Designing a nanobody against a DUF6566 domain-containing protein

The surface covered by the nanobody consisted of a stretch of strand near the target's N terminus, one face of a helix, and the acidic loop beyond that helix. The target was a DUF6566 domain-containing protein from Bacteria candidate phyla.

Target sequence: MVQRKIFPAYGGYNVAVASEQMKDGKWAAVATITHSTGTGQRIIDLPIPNQRFETEEEAERSVVKMAMEWIDRNAPSEESGDPAKVA

Starting nanobody sequence: QVQLQESGGGLVQAGGSLRLSCAASERISNFDAVGWFRQAPGREREFLAQIHWDLDFEYYAESVKDRTTISRDNAKNTVYLEMNNLNADDTGIYFCAAHVLVDEETAKFSKYWGQGTQVTVSS

Modelled complex:
Amino acid sequence: MVQRKIFPAYGGYNVAVASEQMKDGKWAAVATITHSTGTGQRIIDLPIPNQRFETEEEAERSVVKMAMEWIDRNAPSEESGDPAKVA
Amino acid sequence: QVQLQESGGGLVQAGGSLRLSCAASERISNFDAVGWFRQAPGREREFLAQIHWDLDFEYYAESVKDRTTISRDNAKNTVYLEMNNLNADDTGIYFCAAHVLVDEETAKFSKYWGQGTQVTVSS
């Protein structure tokens, strides 16, 4: 059975995670990054990890970490939305 | 409506440390994540760190991860940022932001910003 969760990142990015318990009881997960832009939506599929974990949470943390690292490298400083102020 | 207020800023000596607080008007356990950001004049707002409640997971921007800690105190309804070994490049306004899930099917989160607290690093 596949479990699905959505985690907020920053800069208008979100991380969608799908995780599944394998027959041996271990967990695997994959992540997809979405970013809404002014003219559309960008979807970034991350590499599917080969690593398996003892718990769902461990698998989820692993792919969320990978996603946050991607965002940090590829979308460093822009924040969409309503920043407090710069005046 | 969610309100956030940063405190703990001010003048800090180079090589010193800061410890900022983000106090919330609602229980912080109601948030999906809380992050810290900073902005120097004339620059874009920079991500520093974020904590995710469901995962019990902290992520730090690569540029500051070796000297930065994000933490929480549910009893005080507060999220903290600690940063050590400060230098002039750390001068700026520091903001916290909270994310709250609005609609799971569309993956929509509301984002709430604090007003900011000024940190100035002197030599």

Residues are numbered sequentially along each chain, not by an antibody scheme. At the start, the binder's CDR3 lay along target strand residues I6 to A9, while CDR2 reached from that strand across the target helix between E60 and D72. The binder's framework met target Y10 and the loop. All structures were computed, and every statement about binding rests on a prediction, not a measurement. Each variant was built from the running best and compared with it.

The first variant combined Y59→F in CDR2 with A107→E in CDR3, and it was predicted to bind more tightly than the starting design. Without its hydroxyl, binder residue 59 lost a hydrogen bond to target D72 but still lay against M68, E69 and D72 of the helix. Binder E107 stayed beside target I6 and gained a salt bridge with target R4, although its backbone hydrogen bond to target N14 lapsed. Framework residues F37 and R45 also picked up target E78. The new charge pair was a plausible source of the gain, but the replacements were not tested apart. Both were carried forward.

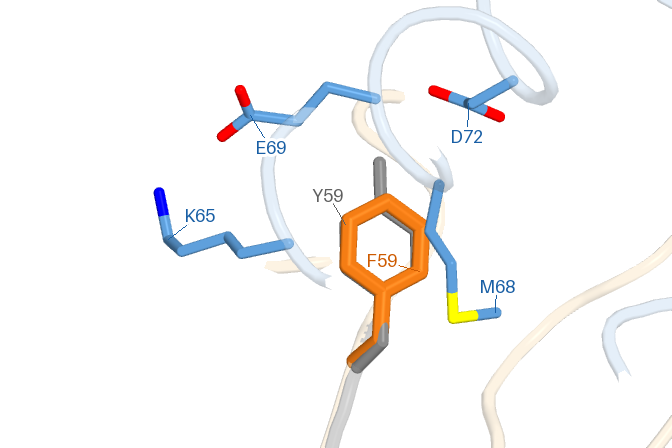
Binder Y59→F beside target K65, M68, E69 and D72, with the old side chain gray, the new one orange and target residues blue. Each close-up shows one of several predicted models, with close polar atoms joined by dashes; the discussion ignores those that don't recur across predictions.

With E107→Y, predicted affinity was lower. The tyrosine still touched target I6 and recovered the backbone hydrogen bond to target N14, but it could not form the salt bridge with target R4. This suggested that a negative charge near the arginine was worth more than a large neutral ring. The running best kept E107.

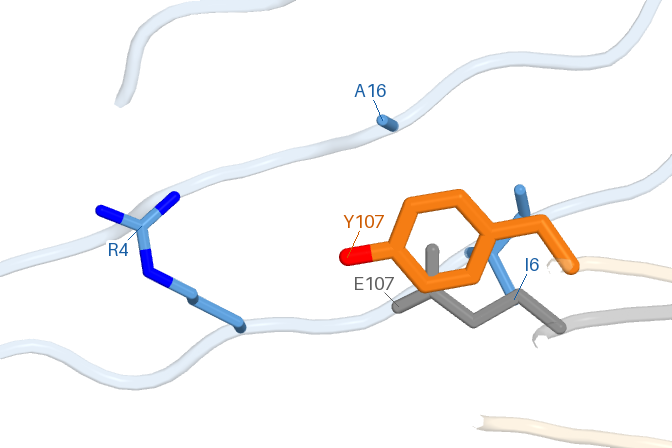
Binder E107→Y with target R4, I6 and A16.

The CDR2 replacement H52→V was expected to reduce affinity. Histidine had hydrogen-bonded to the backbone of target P8 and rested against both P8 and target M68, linking strand and helix. Valine touched only target F7. Its short, branched side chain probably could not span the gap, and it was not kept.

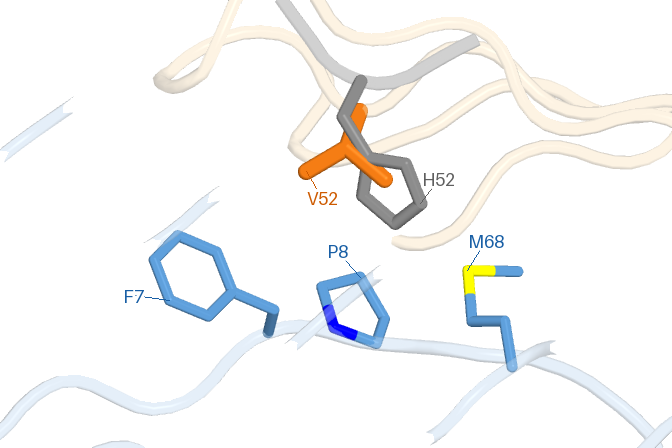
Binder H52→V among target F7, P8 and M68.

Y112→G, in CDR3, left predicted affinity about the same. Neither tyrosine nor glycine made a lasting contact with the target, which was consistent with a whole ring being removed at little cost. The running best was unchanged.

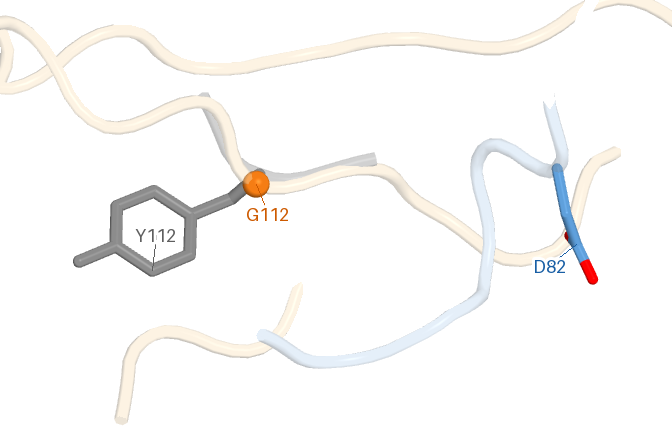
Binder Y112→G, shown with target D82.

A variant pairing A33→Y in CDR1 with F59→M was predicted to bind far more weakly. Binder A33 had only grazed target P8, whereas F59 had covered target M68, E69 and D72. The variant could not be placed reliably on the target, so its contacts could not be read. A tyrosine may have been too bulky for the alanine's space, but the loss of the ring at binder position 59 could also have contributed. Both replacements were dropped.

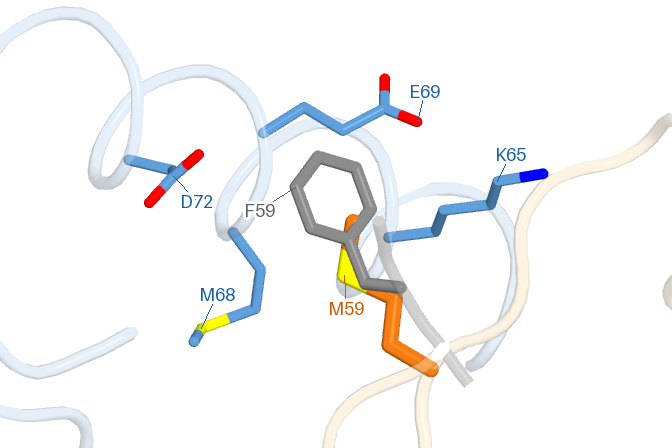
Binder F59→M with target K65, M68, E69 and D72.

Together, H52→F and H99→Y were expected to enhance affinity. Binder F52 gave up the histidine's contacts with target P8, including the hydrogen bond, and settled against target F7, V64 and M68. Binder Y99 kept contact with target P8 and exchanged a hydrogen bond to the backbone of target A9 for packing against that residue. Nearby, binder A33 closed onto P8, and binder Q50 lost its own bond to A9. A large nonpolar ring seemed well suited to the hydrophobic patch that valine had only partly reached, though the share due to each replacement was unknown. This variant became the running best.

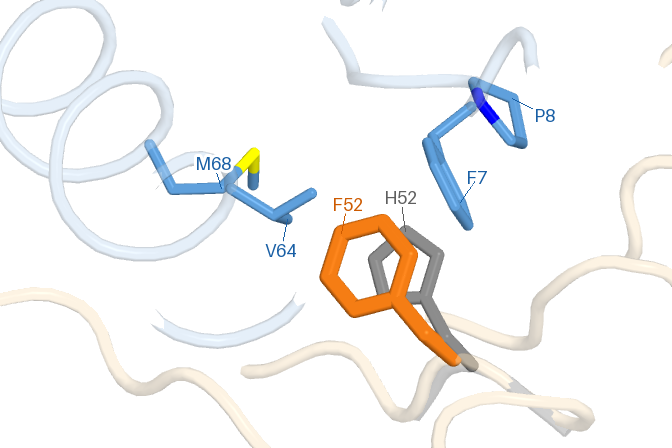
Binder H52→F among target F7, P8, V64 and M68.

Predicted affinity fell when D56→Q was combined with F109→Y. Binder residue 56 only brushed target R61 in either form. Binder Y109 still lay on target I6, F7 and P8 and added a hydrogen bond to the I6 backbone, but it lost target N14, and binder A33 drew away from P8. The hydroxyl may have disturbed a close fit, although an effect of the glutamine could not be excluded. Neither was retained.

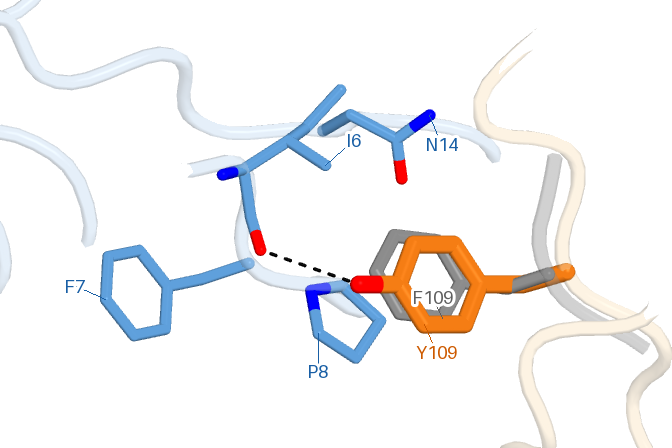
Binder F109→Y with target I6, F7, P8 and N14.

The F59→P variant was predicted to bind more weakly. Proline kept contact with target M68 but no longer reached target E69 or D72. The effects spread through CDR2, where F52 lost target M68 and L55 lost its backbone hydrogen bond to target R61, although the backbone of binder D56 gained one to target E57. Proline restricts the main chain, so it probably altered the shape of CDR2 as well as removing surface. F59 stayed.

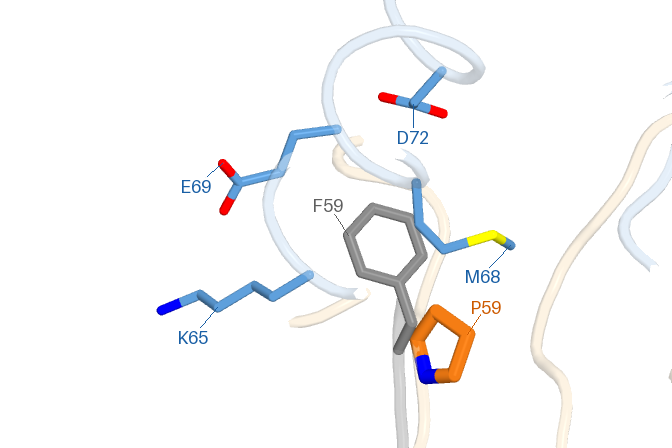
Binder F59→P beside target K65, M68, E69 and D72.

For A33→G with F59→Y, predicted affinity was far lower. In the running best, these binder positions had rested on target P8 and on the helix, respectively, but the variant gave no dependable arrangement to compare. Tyrosine at position 59 had been accommodated in the starting design, which cast some suspicion on the flexible glycine without proving it responsible. The pair was discarded.

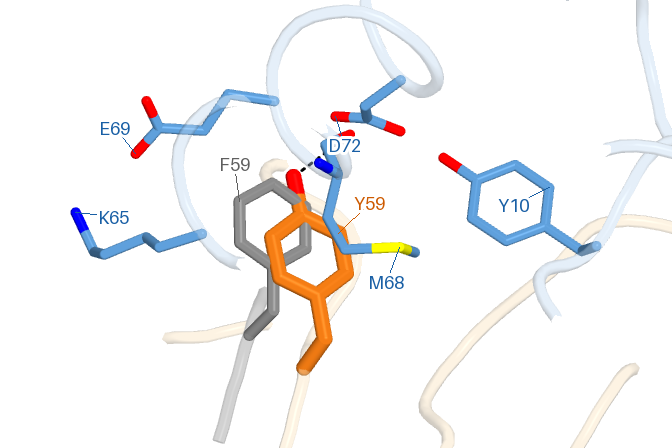
Binder F59→Y with target Y10, K65, M68, E69 and D72.

The CDR3 replacements E107→D and F109→V were jointly expected to reduce affinity. Aspartate preserved the salt bridge with target R4 and the contact with target I6. Valine, however, touched only target P8, where phenylalanine had also covered I6, F7 and N14. Binder Q50 gained contacts with target A9 and Y10, while binder F37 and W113 left target E78. Reduced coverage of the strand was one possible cause, but the shorter acid may also have mattered. The running best stood.

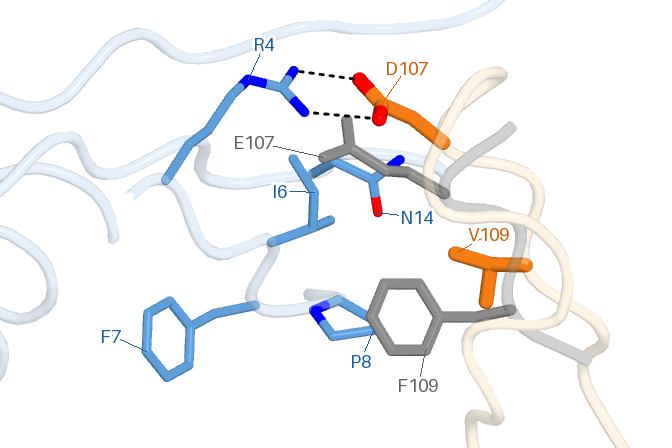
Binder E107→D and F109→V with target R4, I6, F7, P8 and N14.

Combining F57→Q with F109→M gave a variant predicted to bind much more weakly. Binder F57 had lain across target R61, V64 and K65, where the long carbon stems of arginine and lysine can support a ring. Glutamine retained only R61, with a hydrogen bond to its backbone. Binder M109 touched target P8 and G12 but lost I6, F7 and N14, and the nanobody shifted on the target. Giving up aromatic packing on helix and strand together probably accounted for the large drop. Neither replacement was carried forward.

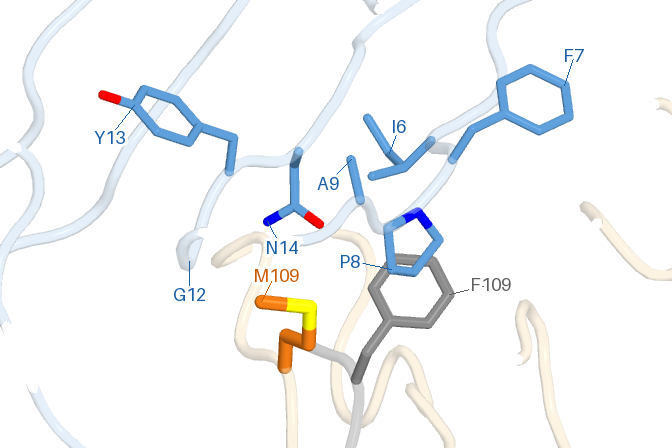
Binder F109→M with target I6 to A9 and G12 to N14.

W53→I, in CDR2, raised predicted affinity. Neither side chain held a steady contact with the target, so the contacts did not explain the result. An indirect effect on the loop bearing binder F52 and L55 was possible. The isoleucine joined the running best.

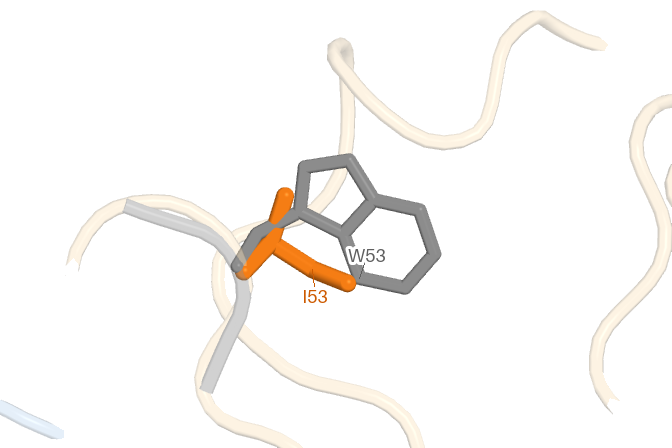
Binder W53→I, with no target residue close enough to be drawn.

The next variant, L55→A, was predicted to bind more weakly. Leucine had fitted between target F7 on the strand and E60, R61 and V64 on the helix. Alanine kept the backbone hydrogen bond to target R61 but lost all of that packing, which implied that the side chain contributed in its own right. L55 was retained.

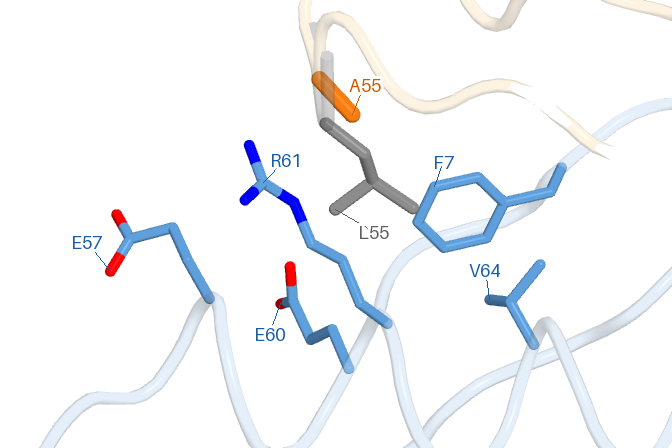
Binder L55→A among target F7, E57, E60, R61 and V64.

On its own, F109→L was expected to reduce affinity. Leucine reached target P8 but not I6, F7 or N14. The nanobody moved, bringing binder Q50 and Y99 to target Y10 and binder E107 to target T34, while binder E44 and R45 lost packing on the acidic loop. In this setting, hydrophobic character alone did not appear to substitute for the broad, flat ring. The running best kept F109.

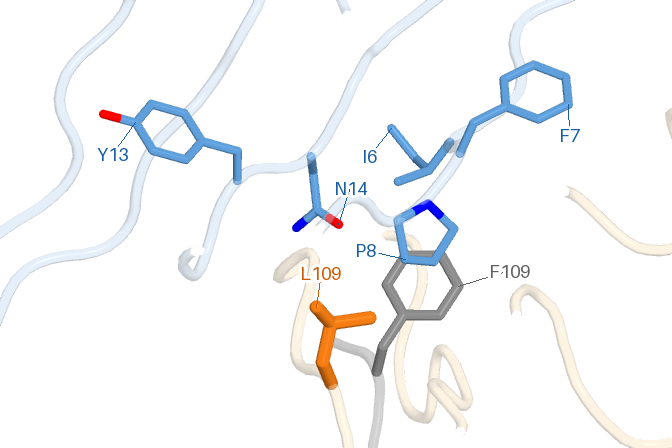
Binder F109→L with target I6, F7, P8, Y13 and N14.

Predicted affinity was much lower for the variant carrying F52→S and F109→W. Serine scarcely reached target F7 and lost target V64 and M68. Tryptophan lay on target P8 and G12 and hydrogen-bonded to target N14, but it left I6 and F7 as the nanobody changed position. A small polar residue was probably a poor match for the hydrophobic patch, and the larger ring may not have fitted the phenylalanine's place. Both were set aside.

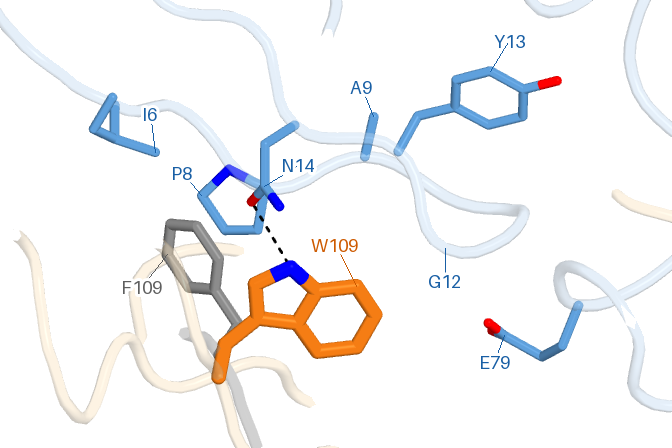
Binder F109→W with target I6, P8, A9, G12, Y13, N14 and E79.

A33→P together with F59→Y was expected to reduce affinity sharply. Proline still touched target P8, and tyrosine kept the helix contacts while restoring the hydrogen bond to target D72. Among the changes elsewhere, binder D32 lost target P8 and binder E107 lost a backbone hydrogen bond to target N14 that had reappeared in the running best. These modest differences did not readily explain so large a fall, though proline may have strained CDR1. The variant was not adopted.

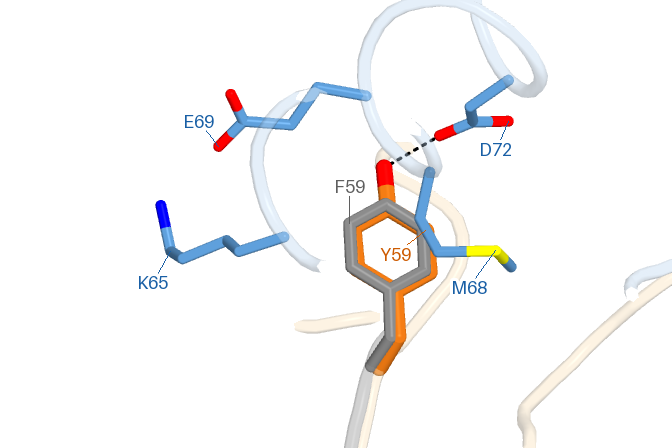
Binder F59→Y beside target K65, M68, E69 and D72.

With L55→Y and L101→F, the nanobody was predicted to bind far more weakly. Binder residue 101 touched target I6 before and after. Binder Y55 kept target F7 and hydrogen-bonded to target K5, but it lost E60, R61 and V64 of the helix, including the backbone bond that even alanine had preserved. The tyrosine seemed too large for the leucine's niche, although its effect was not isolated. Both leucines stayed.

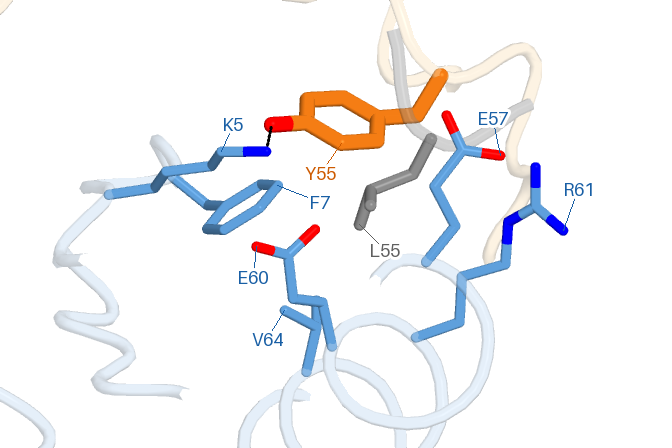
Binder L55→Y with target K5, F7, E57, E60, R61 and V64.

Pairing Y99→F with F109→V made no appreciable difference to predicted affinity. Valine again touched only target P8, but binder F99 reached target Y10 as well as P8 and A9. Binder Q50 gained contacts with target A9 and Y10, and binder E107 hydrogen-bonded to target T34. These gains may have offset the missing ring, suggesting that the cost of a small residue at position 109 depended on its neighbors. The running best was not replaced.

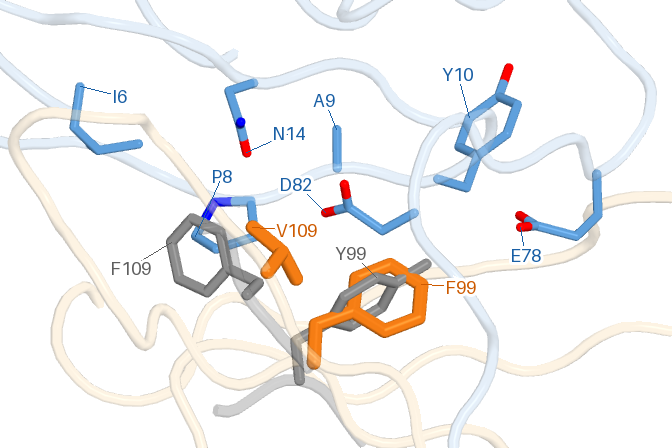
Binder Y99→F and F109→V with target I6, P8, A9, Y10, N14, E78 and D82.

The best design overall carried H52→F, W53→I, Y59→F, H99→Y and A107→E. It was predicted to bind far more tightly than the starting nanobody, and its interface was modelled with confidence.

Final nanobody sequence: QVQLQESGGGLVQAGGSLRLSCAASERISNFDAVGWFRQAPGREREFLAQIFIDLDFEFYAESVKDRTTISRDNAKNTVYLEMNNLNADDTGIYFCAAYVLVDEETEKFSKYWGQGTQVTVSS

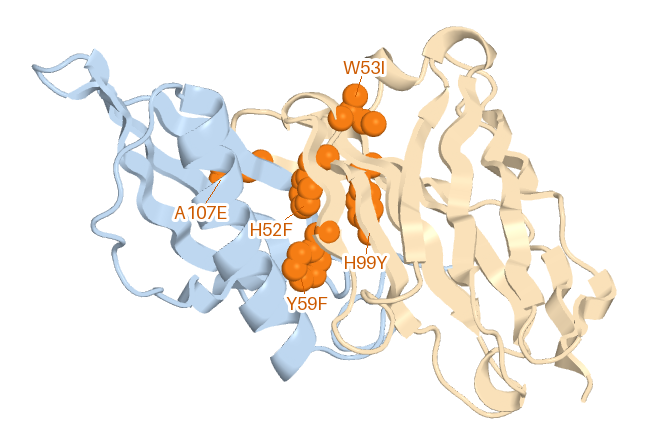
The final complex, with the target pale blue, the binder pale orange and the side chains that differ from the start as orange spheres.

Against this target, the predictions favored a hydrophobic CDR2 face fitted to the helix and the adjoining strand. Binder F52 spanned target F7, V64 and M68, a medium-sized leucine suited binder position 55, and binder F57 and F59 laid their rings along the helix. In CDR3, they favored aromatic residues at 99 and 109 around target P8, and an acidic residue at 107 facing target R4. Isoleucine was preferred to tryptophan at binder position 53 for no visible reason. The final model also placed binder F37 and F47 on target Y10 and paired binder K111 with target E78 and D82, but those positions were never varied.

The predictions disfavored small side chains at binder positions 52 and 55, proline at 59, and loss of the charge at 107. Variants with tyrosine at 55 or glutamine at 57 also fared badly, each alongside a second replacement. Replacing F109 was tolerated only when valine came with Y99→F. Every variant that altered A33 had far lower predicted affinity, so alanine was the safer choice there, although position 59 always changed with it. Across the series, a new hydrogen bond seldom made up for lost nonpolar packing.